# Redesigning a minibinder against Imm1, substitution by substitution

The target was the immunity protein Imm1 from Actinokineospora iranica.

Target sequence: MTTIKAFYREDGPDEGVTISTDAEAAALLGRVHADSVAFDCPLLVQMYVEGESPRATPEFGVGVDGDHGVLSYSGRGWKGLWASHNGADDDGDSIEYYYMGNGTPFPANCRIPYDDLVKAVQEFLLDGDRPASVTWQKIT

Starting minibinder: SEKKRKKIAKELAKVLKKAIEEGKIPEDVSQLGAADYLKEEFPDFREEYGGEQFKLIFSALLELN

Predicted structure:
């Protein structure tokens, strides 16, 4: 079991939000969901493994947009940039998810159910590896 | 602009590729790791790009891979 450091709000703690339990992971995503609804805006959370240096820790991105969202992963033996995949073909469409007011586009076929985001964060909490429950595609 | 951002991302990707070839960062570097290297190599990077630095790193990794 690792400890996650999570960042998504400019007015949040400088050291990030600490997540150490499955319940805390679910609670954080619940707050992000509420903020996304209140702001009418897809939001992106960046997650890292506490205690690992910037060049050793993976970057795990969690985008929340209502009852769906997206995931991204880089590092920890996975070359390149990876995102969730829902099985649909790439239609060239994208949705922007905002981290600290800056949008990042994700292909529309990255969208997966909200409950799958929660499960993935809880899997990431175990060991910091790329969540195995997710179908991943390499973004190019 | 998006065209300008994409051009900058291509240049950043060349820097990252060279760093990988020189063994300064791993081939499987994360977005955070890439950003950390670029900030070390270019001290003005964060100030020059500000809040857009995240999107630029994302784009640079796409160009690299």
């Amino acid at each position: 079991m690792t400890t996650i450091k999570a960042f998504y709000r400019e007015d949040g703690p400088d050291e990030g939000v600490t997540i150490s339990t499955d319940a805390e992971a679910a609670a954080l995503l619940g707050r992000v969901h509420a903020d996304s609804v209140a702001f009418d805006c897809p939001l992106l959370v960046q997650m890292y493994v506490e205690g690992e240096s910037p060049r050793a820790t993976p970057e795990f991105g969690v985008g929340v947009d209502g009852d769906h969202g997206v995931l991204s992963y880089s590092g920890r033996g996975w070359k390149g940039l990876w995102a969730s995949h829902n099985g649909a073909d790439d239609d060239g469409d994208s949705i922007e998810y905002y981290y600290m007011g800056n949008g990042t586009p994700f292909p529309a076929n990255c969208r997966i159910p909200y409950d799958d985001l929660v499960k993935a964060v809880q899997e990431f909490l175990l060991d910091g590896d790329r969540p195995a429950s997710v179908t991943w595609q390499k973004i190019t | 602009s998006e065209k300008k951002r994409k051009k900058i991302a291509k240049e950043l990707a060349k820097v990252l590729k060279k760093a990988i070839e020189e063994g300064k960062i791993p081939e499987d570097v994360s977005q955070l790791g890439a950003a950390d290297y670029l900030k070390e190599e270019f001290p003005d990077f964060r100030e020059e790009y500000g809040g857009e630095q995240f999107k630029l790193i994302f784009s640079a990794l796409l160009e690299l891979n």

All structures here were computed, and every statement about binding comes from evaluating those predicted interfaces, not from measurement.

## Round 1: E47K

E47K left predicted binding essentially unchanged. This binder loop position made no consistent contact with Imm1 as either glutamate or lysine, which probably explains why reversing its charge mattered so little. The starting design remained the parent, the running best on which each round was built.

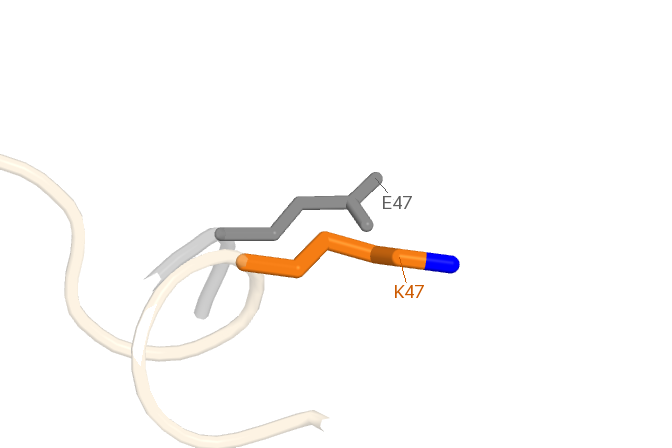
E47K, with no target residue near enough to draw; in the close-ups, old side chains are gray, new ones orange and target residues blue. Dashes in these pictures mark polar contacts in a single prediction; the text goes by what most predictions agree on, which may be fewer bonds.

## Round 2: Q31H

Q31H ranked level with the parent and was not kept. In the binder's second helix, glutamine had rested against target E59 and L81, with its backbone hydrogen-bonded to target S74. Histidine kept the S74 bond and added one to E59, but left L81. Binder L32 also lost its backbone bond to E59, and binder F58 its contact with target T104, so gains and losses may have cancelled.

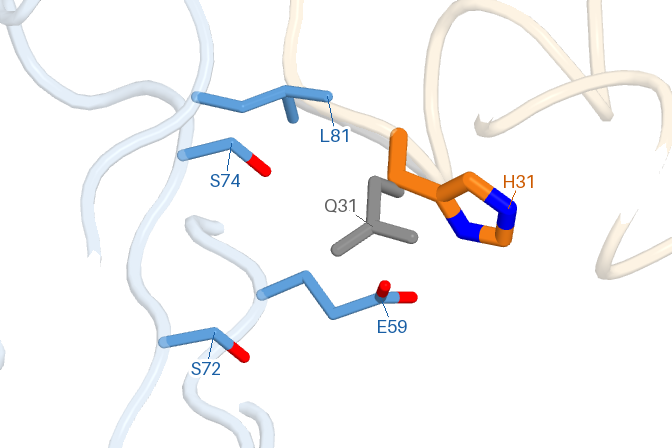
Q31H with target E59, S72, S74 and L81.

## Round 3: S30E

S30E was predicted to diminish binding sharply and was discarded. The binder's loop serine had hydrogen-bonded to the backbone of target T57 while nestling against target P58 and S74. The variant could not be placed reliably on Imm1, so its contacts are unknown. A long, charged side chain may simply not fit there.

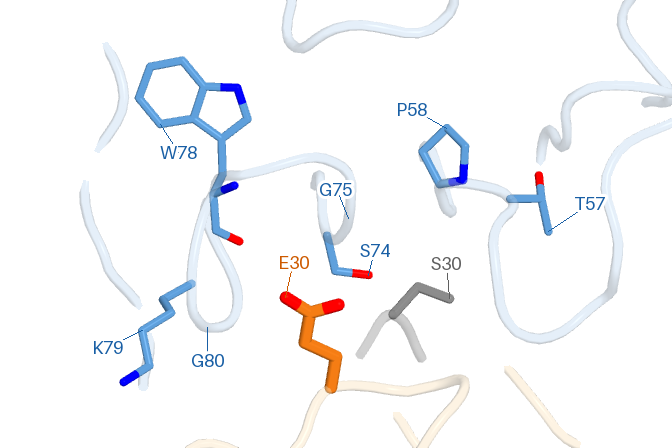
S30E with target T57, P58, S74 and nearby loop residues.

## Round 4: E52D

The predicted effect of E52D was neutral, and the parent stood. Both acids, in the binder's third helix, only grazed target N102, so shortening the side chain apparently gave up little.

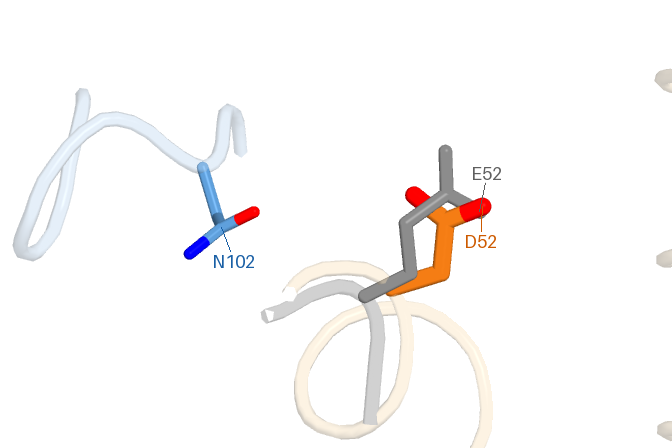
E52D beside target N102.

## Round 5: Y37S

With Y37S, predicted affinity decreased, and tyrosine was retained. Its ring, on the binder's second helix, had lain against target R55, an arginine also held by salt bridges from binder D36 and E40. The serine variant gave no trustworthy bound structure, but so small a side chain presumably could not replace that broad aromatic surface.

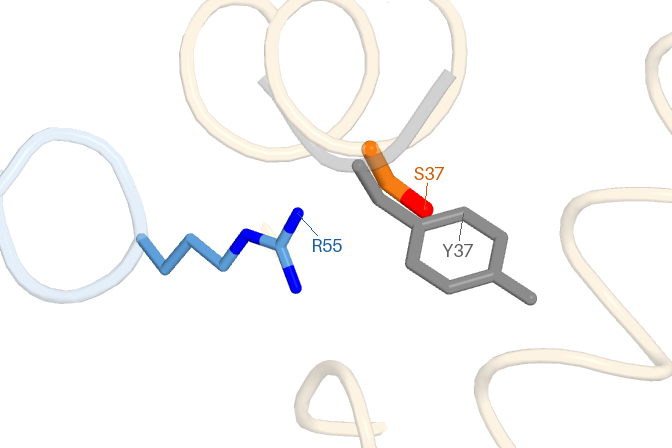
Y37S beside target R55.

## Round 6: K55R

K55R made predicted binding much stronger and became the new parent. Lysine, in the binder's third helix, had touched target G103 and hydrogen-bonded to its backbone. Arginine preserved that bond and added a salt bridge to target E96, plausibly because its broad guanidinium group can serve several partners at once. Elsewhere, binder F58 picked up target F106, while binder N65 reached target K138 and bonded to the backbone of target L81.

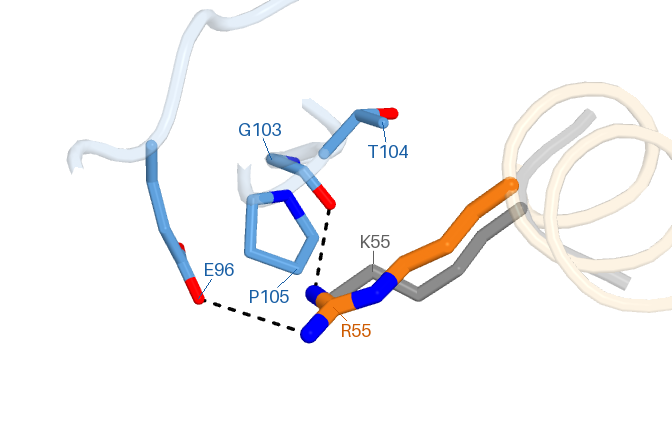
K55R with target E96, G103, T104 and P105.

## Round 7: G50D

The predicted effect of G50D was positive, and it was carried forward. Glycine in this binder loop had no persistent partner, and aspartate merely brushed target Y99, so the contacts do not explain the gain. One possibility is that aspartate steadied the approach to the third helix, as it often does just ahead of a helix.

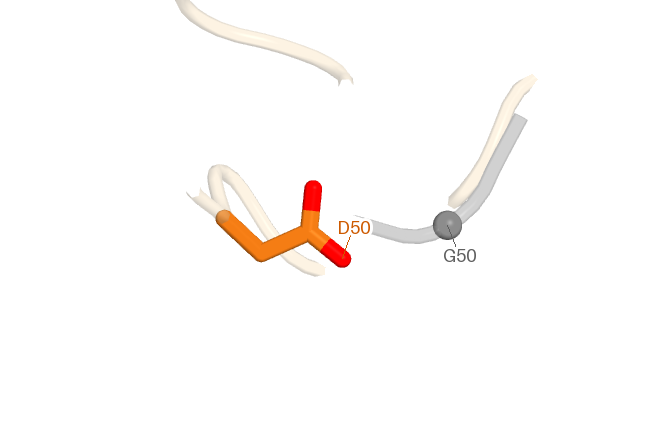
G50D, with the old binder overlaid on the new pose and no target residue near enough to draw.

## Round 8: Q31P/F54Y

Q31P/F54Y ranked higher, and both substitutions entered the parent. In the binder's third helix, tyrosine kept phenylalanine's contacts with target L44, Q46, Y99 and T104 and extended to target E59, a suitable neighbor for a hydroxyl group. Proline at binder position 31 still touched E59 but gave up target L81 and, lacking an amide hydrogen, the backbone bond to target S74.

The preceding binder loop changed partners too. Its S30 let go of target T57, P58 and S74, while its E27 and D28 formed backbone bonds with target G80 and G75, respectively. Because the substitutions arrived together, this round could not credit either alone.

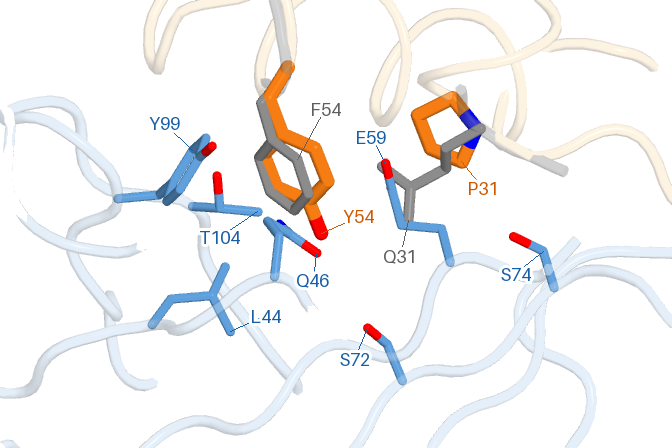
Q31P/F54Y with target L44, Q46, E59, S74, Y99 and T104.

## Round 9: D50I

Predicted affinity fell steeply with D50I, so aspartate stayed. Isoleucine packed against target Y99 and M100, where aspartate had hardly reached, and binder Y54 gained a hydrogen bond to target E59. However, Y54 lost target L44, binder Y49 lost its own bond to E59, and the backbone link from binder E27 to target G80 disappeared. The added hydrophobic contact may have come at the cost of how the whole binder sat.

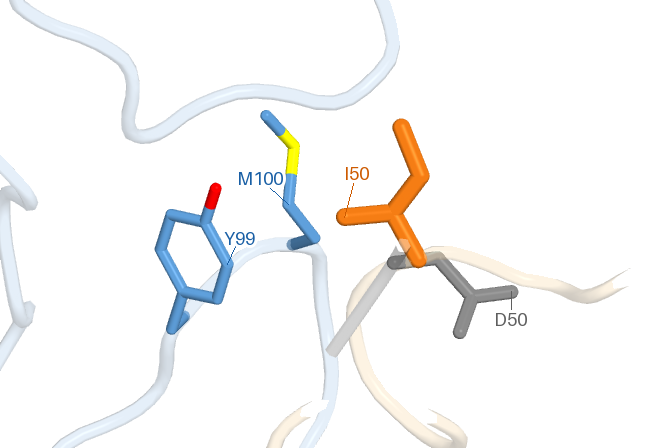
D50I with target Y99 and M100.

## Round 10: P31H

P31H ranked far below the parent and was rejected. Histidine hydrogen-bonded to target E59 and restored the backbone bond to target S74, and binder S30 regained its earlier partners. In exchange, binder E27 and D28 lost their backbone bonds to target G80 and G75.

Histidine had matched glutamine in round 2, so the drop probably reflected the removal of proline. At least alongside binder Y54, that rigid residue seemed to support a more favorable loop arrangement.

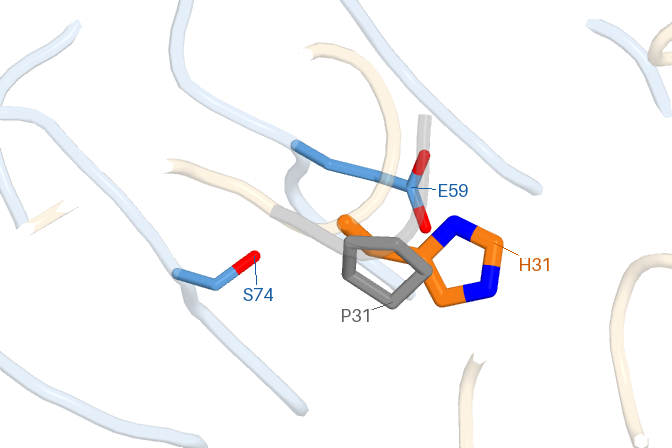
P31H with target E59 and S74.

## Round 11: F58Y

F58Y made no appreciable difference to predicted binding and was not adopted. In the binder's third helix, phenylalanine had contacted target L81, T104, F106 and I139. Tyrosine retained all but F106, suggesting that this largely hydrophobic patch tolerated a hydroxyl without rewarding it.

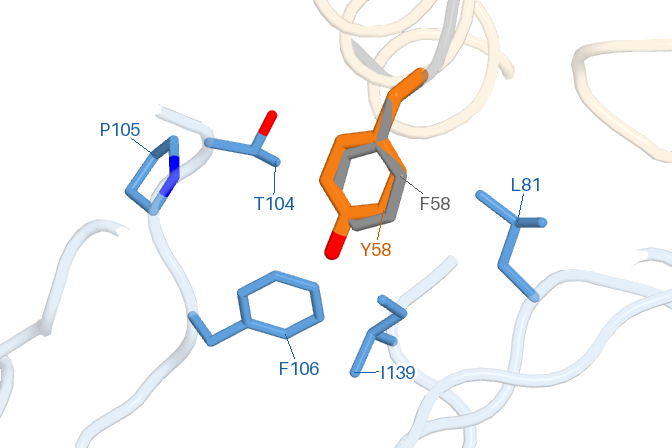
F58Y with target L81, T104, P105, F106 and I139.

## Round 12: Y49I/F58Y

Predicted binding was much weaker with Y49I/F58Y, and neither substitution was kept. Isoleucine in the binder loop could not reproduce Y49's hydrogen bond to target E59 and found no stable alternative. Binder Y58 touched target L81 and T104 but missed F106 and I139, while binder Y54 lost target L44 and binder E48 came near the like-charged target D14. Since F58Y alone had been neutral, Y49I was the likelier cause, although the two may have interacted.

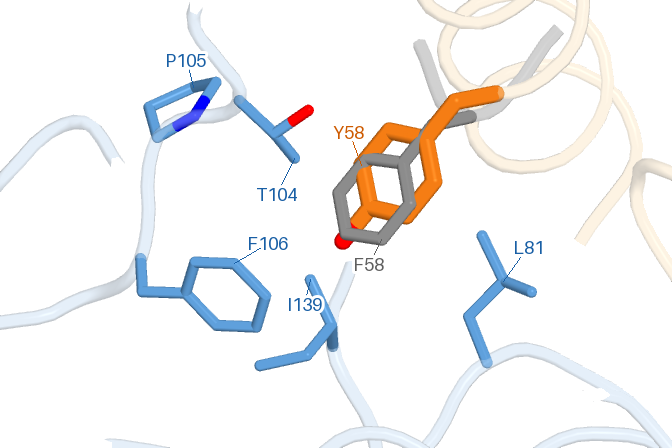
F58Y, from the Y49I/F58Y variant, with target L81, T104, F106 and I139.

## Round 13: G51W/L62M

G51W/L62M had a strongly negative predicted effect, leaving the parent in place. Both positions lie in the binder's third helix. Glycine had only skimmed target Y99, M100 and N102, whereas tryptophan pressed against Y99 and M100. Methionine kept leucine's contacts with target I139 and T140. Binder Y49 lost its bond to target E59, and binder Y54 lost target T104. Crowding by tryptophan is a plausible explanation, but the pair did not isolate it.

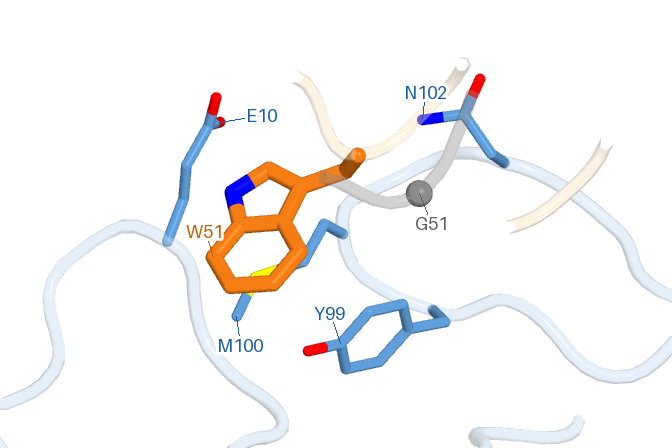
G51W, from the G51W/L62M variant, with target E10, Y99, M100 and N102.

## Round 14: L32Y

L32Y ranked about the same as the parent, which kept its leucine. From the binder's second helix, both side chains lay against target Y48 and P54. Tyrosine also reached target T57, but the backbone bond to target E59 was lost, perhaps an even trade.

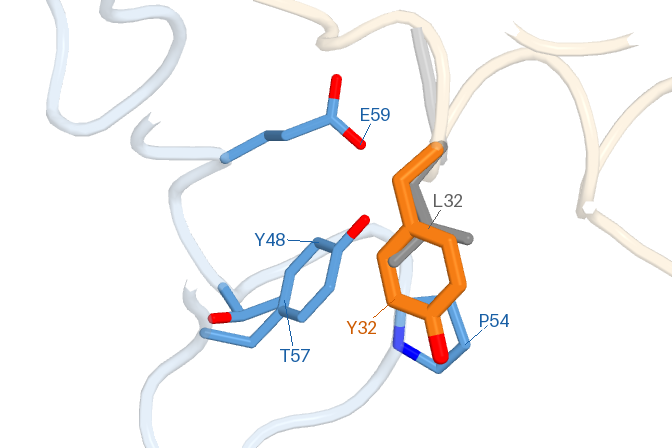
L32Y with target Y48, P54, T57 and E59.

## Round 15: G51T

G51T was predicted to weaken binding greatly, and glycine stayed. Threonine made fuller contact with target Y99, M100 and N102, including a hydrogen bond to N102. Yet binder E27, D36 and Y49 lost hydrogen bonds to target G80, R55 and E59, respectively. This lone substitution suggested that even a modest side chain here could shift the binder or disturb a backbone shape suited to glycine.

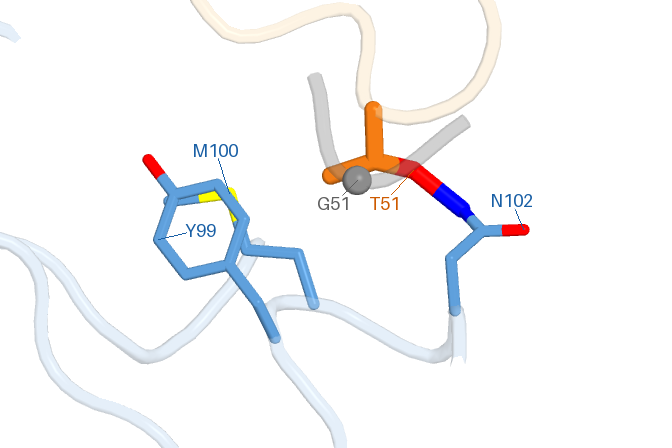
G51T with target Y99, M100 and N102.

## Round 16: L32E/G51V

L32E/G51V ranked far lower and was dropped. No dependable complex was predicted, so new contacts could not be read. Glutamate put a charge where binder L32 had met target Y48 and P54, near the acidic E59. Valine added bulk at binder position 51, as in the other unfavorable replacements of that glycine. Either or both could have been responsible.

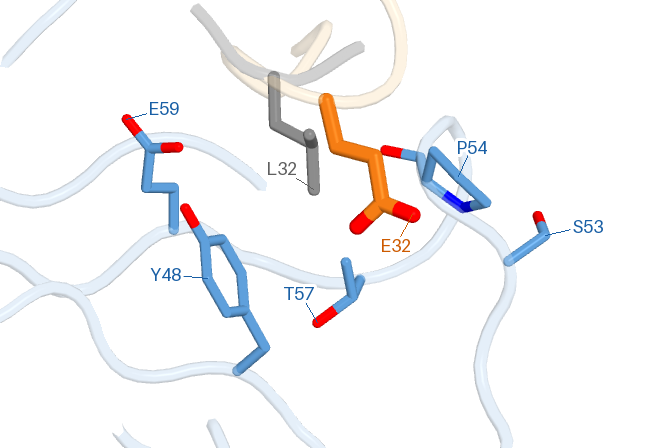
L32E, from the L32E/G51V variant overlaid on the earlier pose, with target Y48, S53, P54, T57 and E59.

## The best design

The round 8 design, carrying Q31P/G50D/F54Y/K55R, was the best overall. It ranked far above the start and had a confidently predicted interface.

Final sequence: SEKKRKKIAKELAKVLKKAIEEGKIPEDVSPLGAADYLKEEFPDFREEYDGEQYRLIFSALLELN

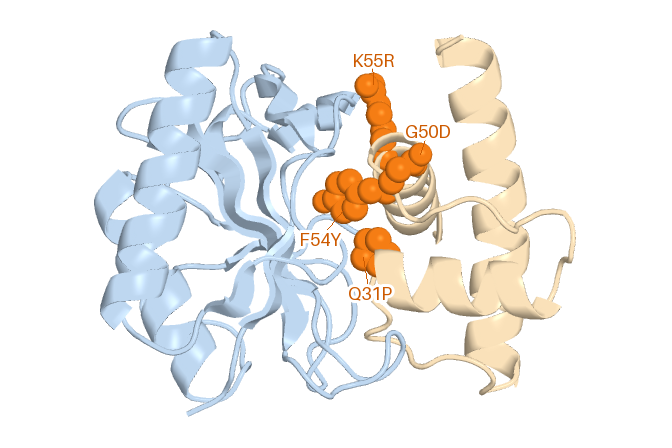
The final complex, with the target pale blue, the binder pale orange and side chains that differ from the start as orange spheres.

## What Imm1 wants from a binder

The predictions favor a third helix with aromatic residues at binder positions 54 and 58, covering target L44, Q46, Y99, T104, L81 and F106, and a hydrophobic residue at 62 against target I139 and T140. They prefer arginine to lysine at binder position 55, beside target G103, although its salt bridge to target E96 was not seen in the final model.

In the second helix, they favor leucine or tyrosine at binder position 32 against target Y48 and P54, with binder D36, Y37 and E40 surrounding target R55. Binder P31, in the presence of Y54, appears to help binder E27 and D28 bond to the backbone of the target's G75–G80 loop. Between the helices and just beyond, the preferred binder residues are Y49, bonded to target E59, then D50 and G51.

The predictions argue against glutamate at binder position 30, shrinking Y37, putting isoleucine at 50 or adding bulk at 51. Extra contact with target Y99 and M100 from those last two positions repeatedly came with lost interactions elsewhere and much weaker predicted binding.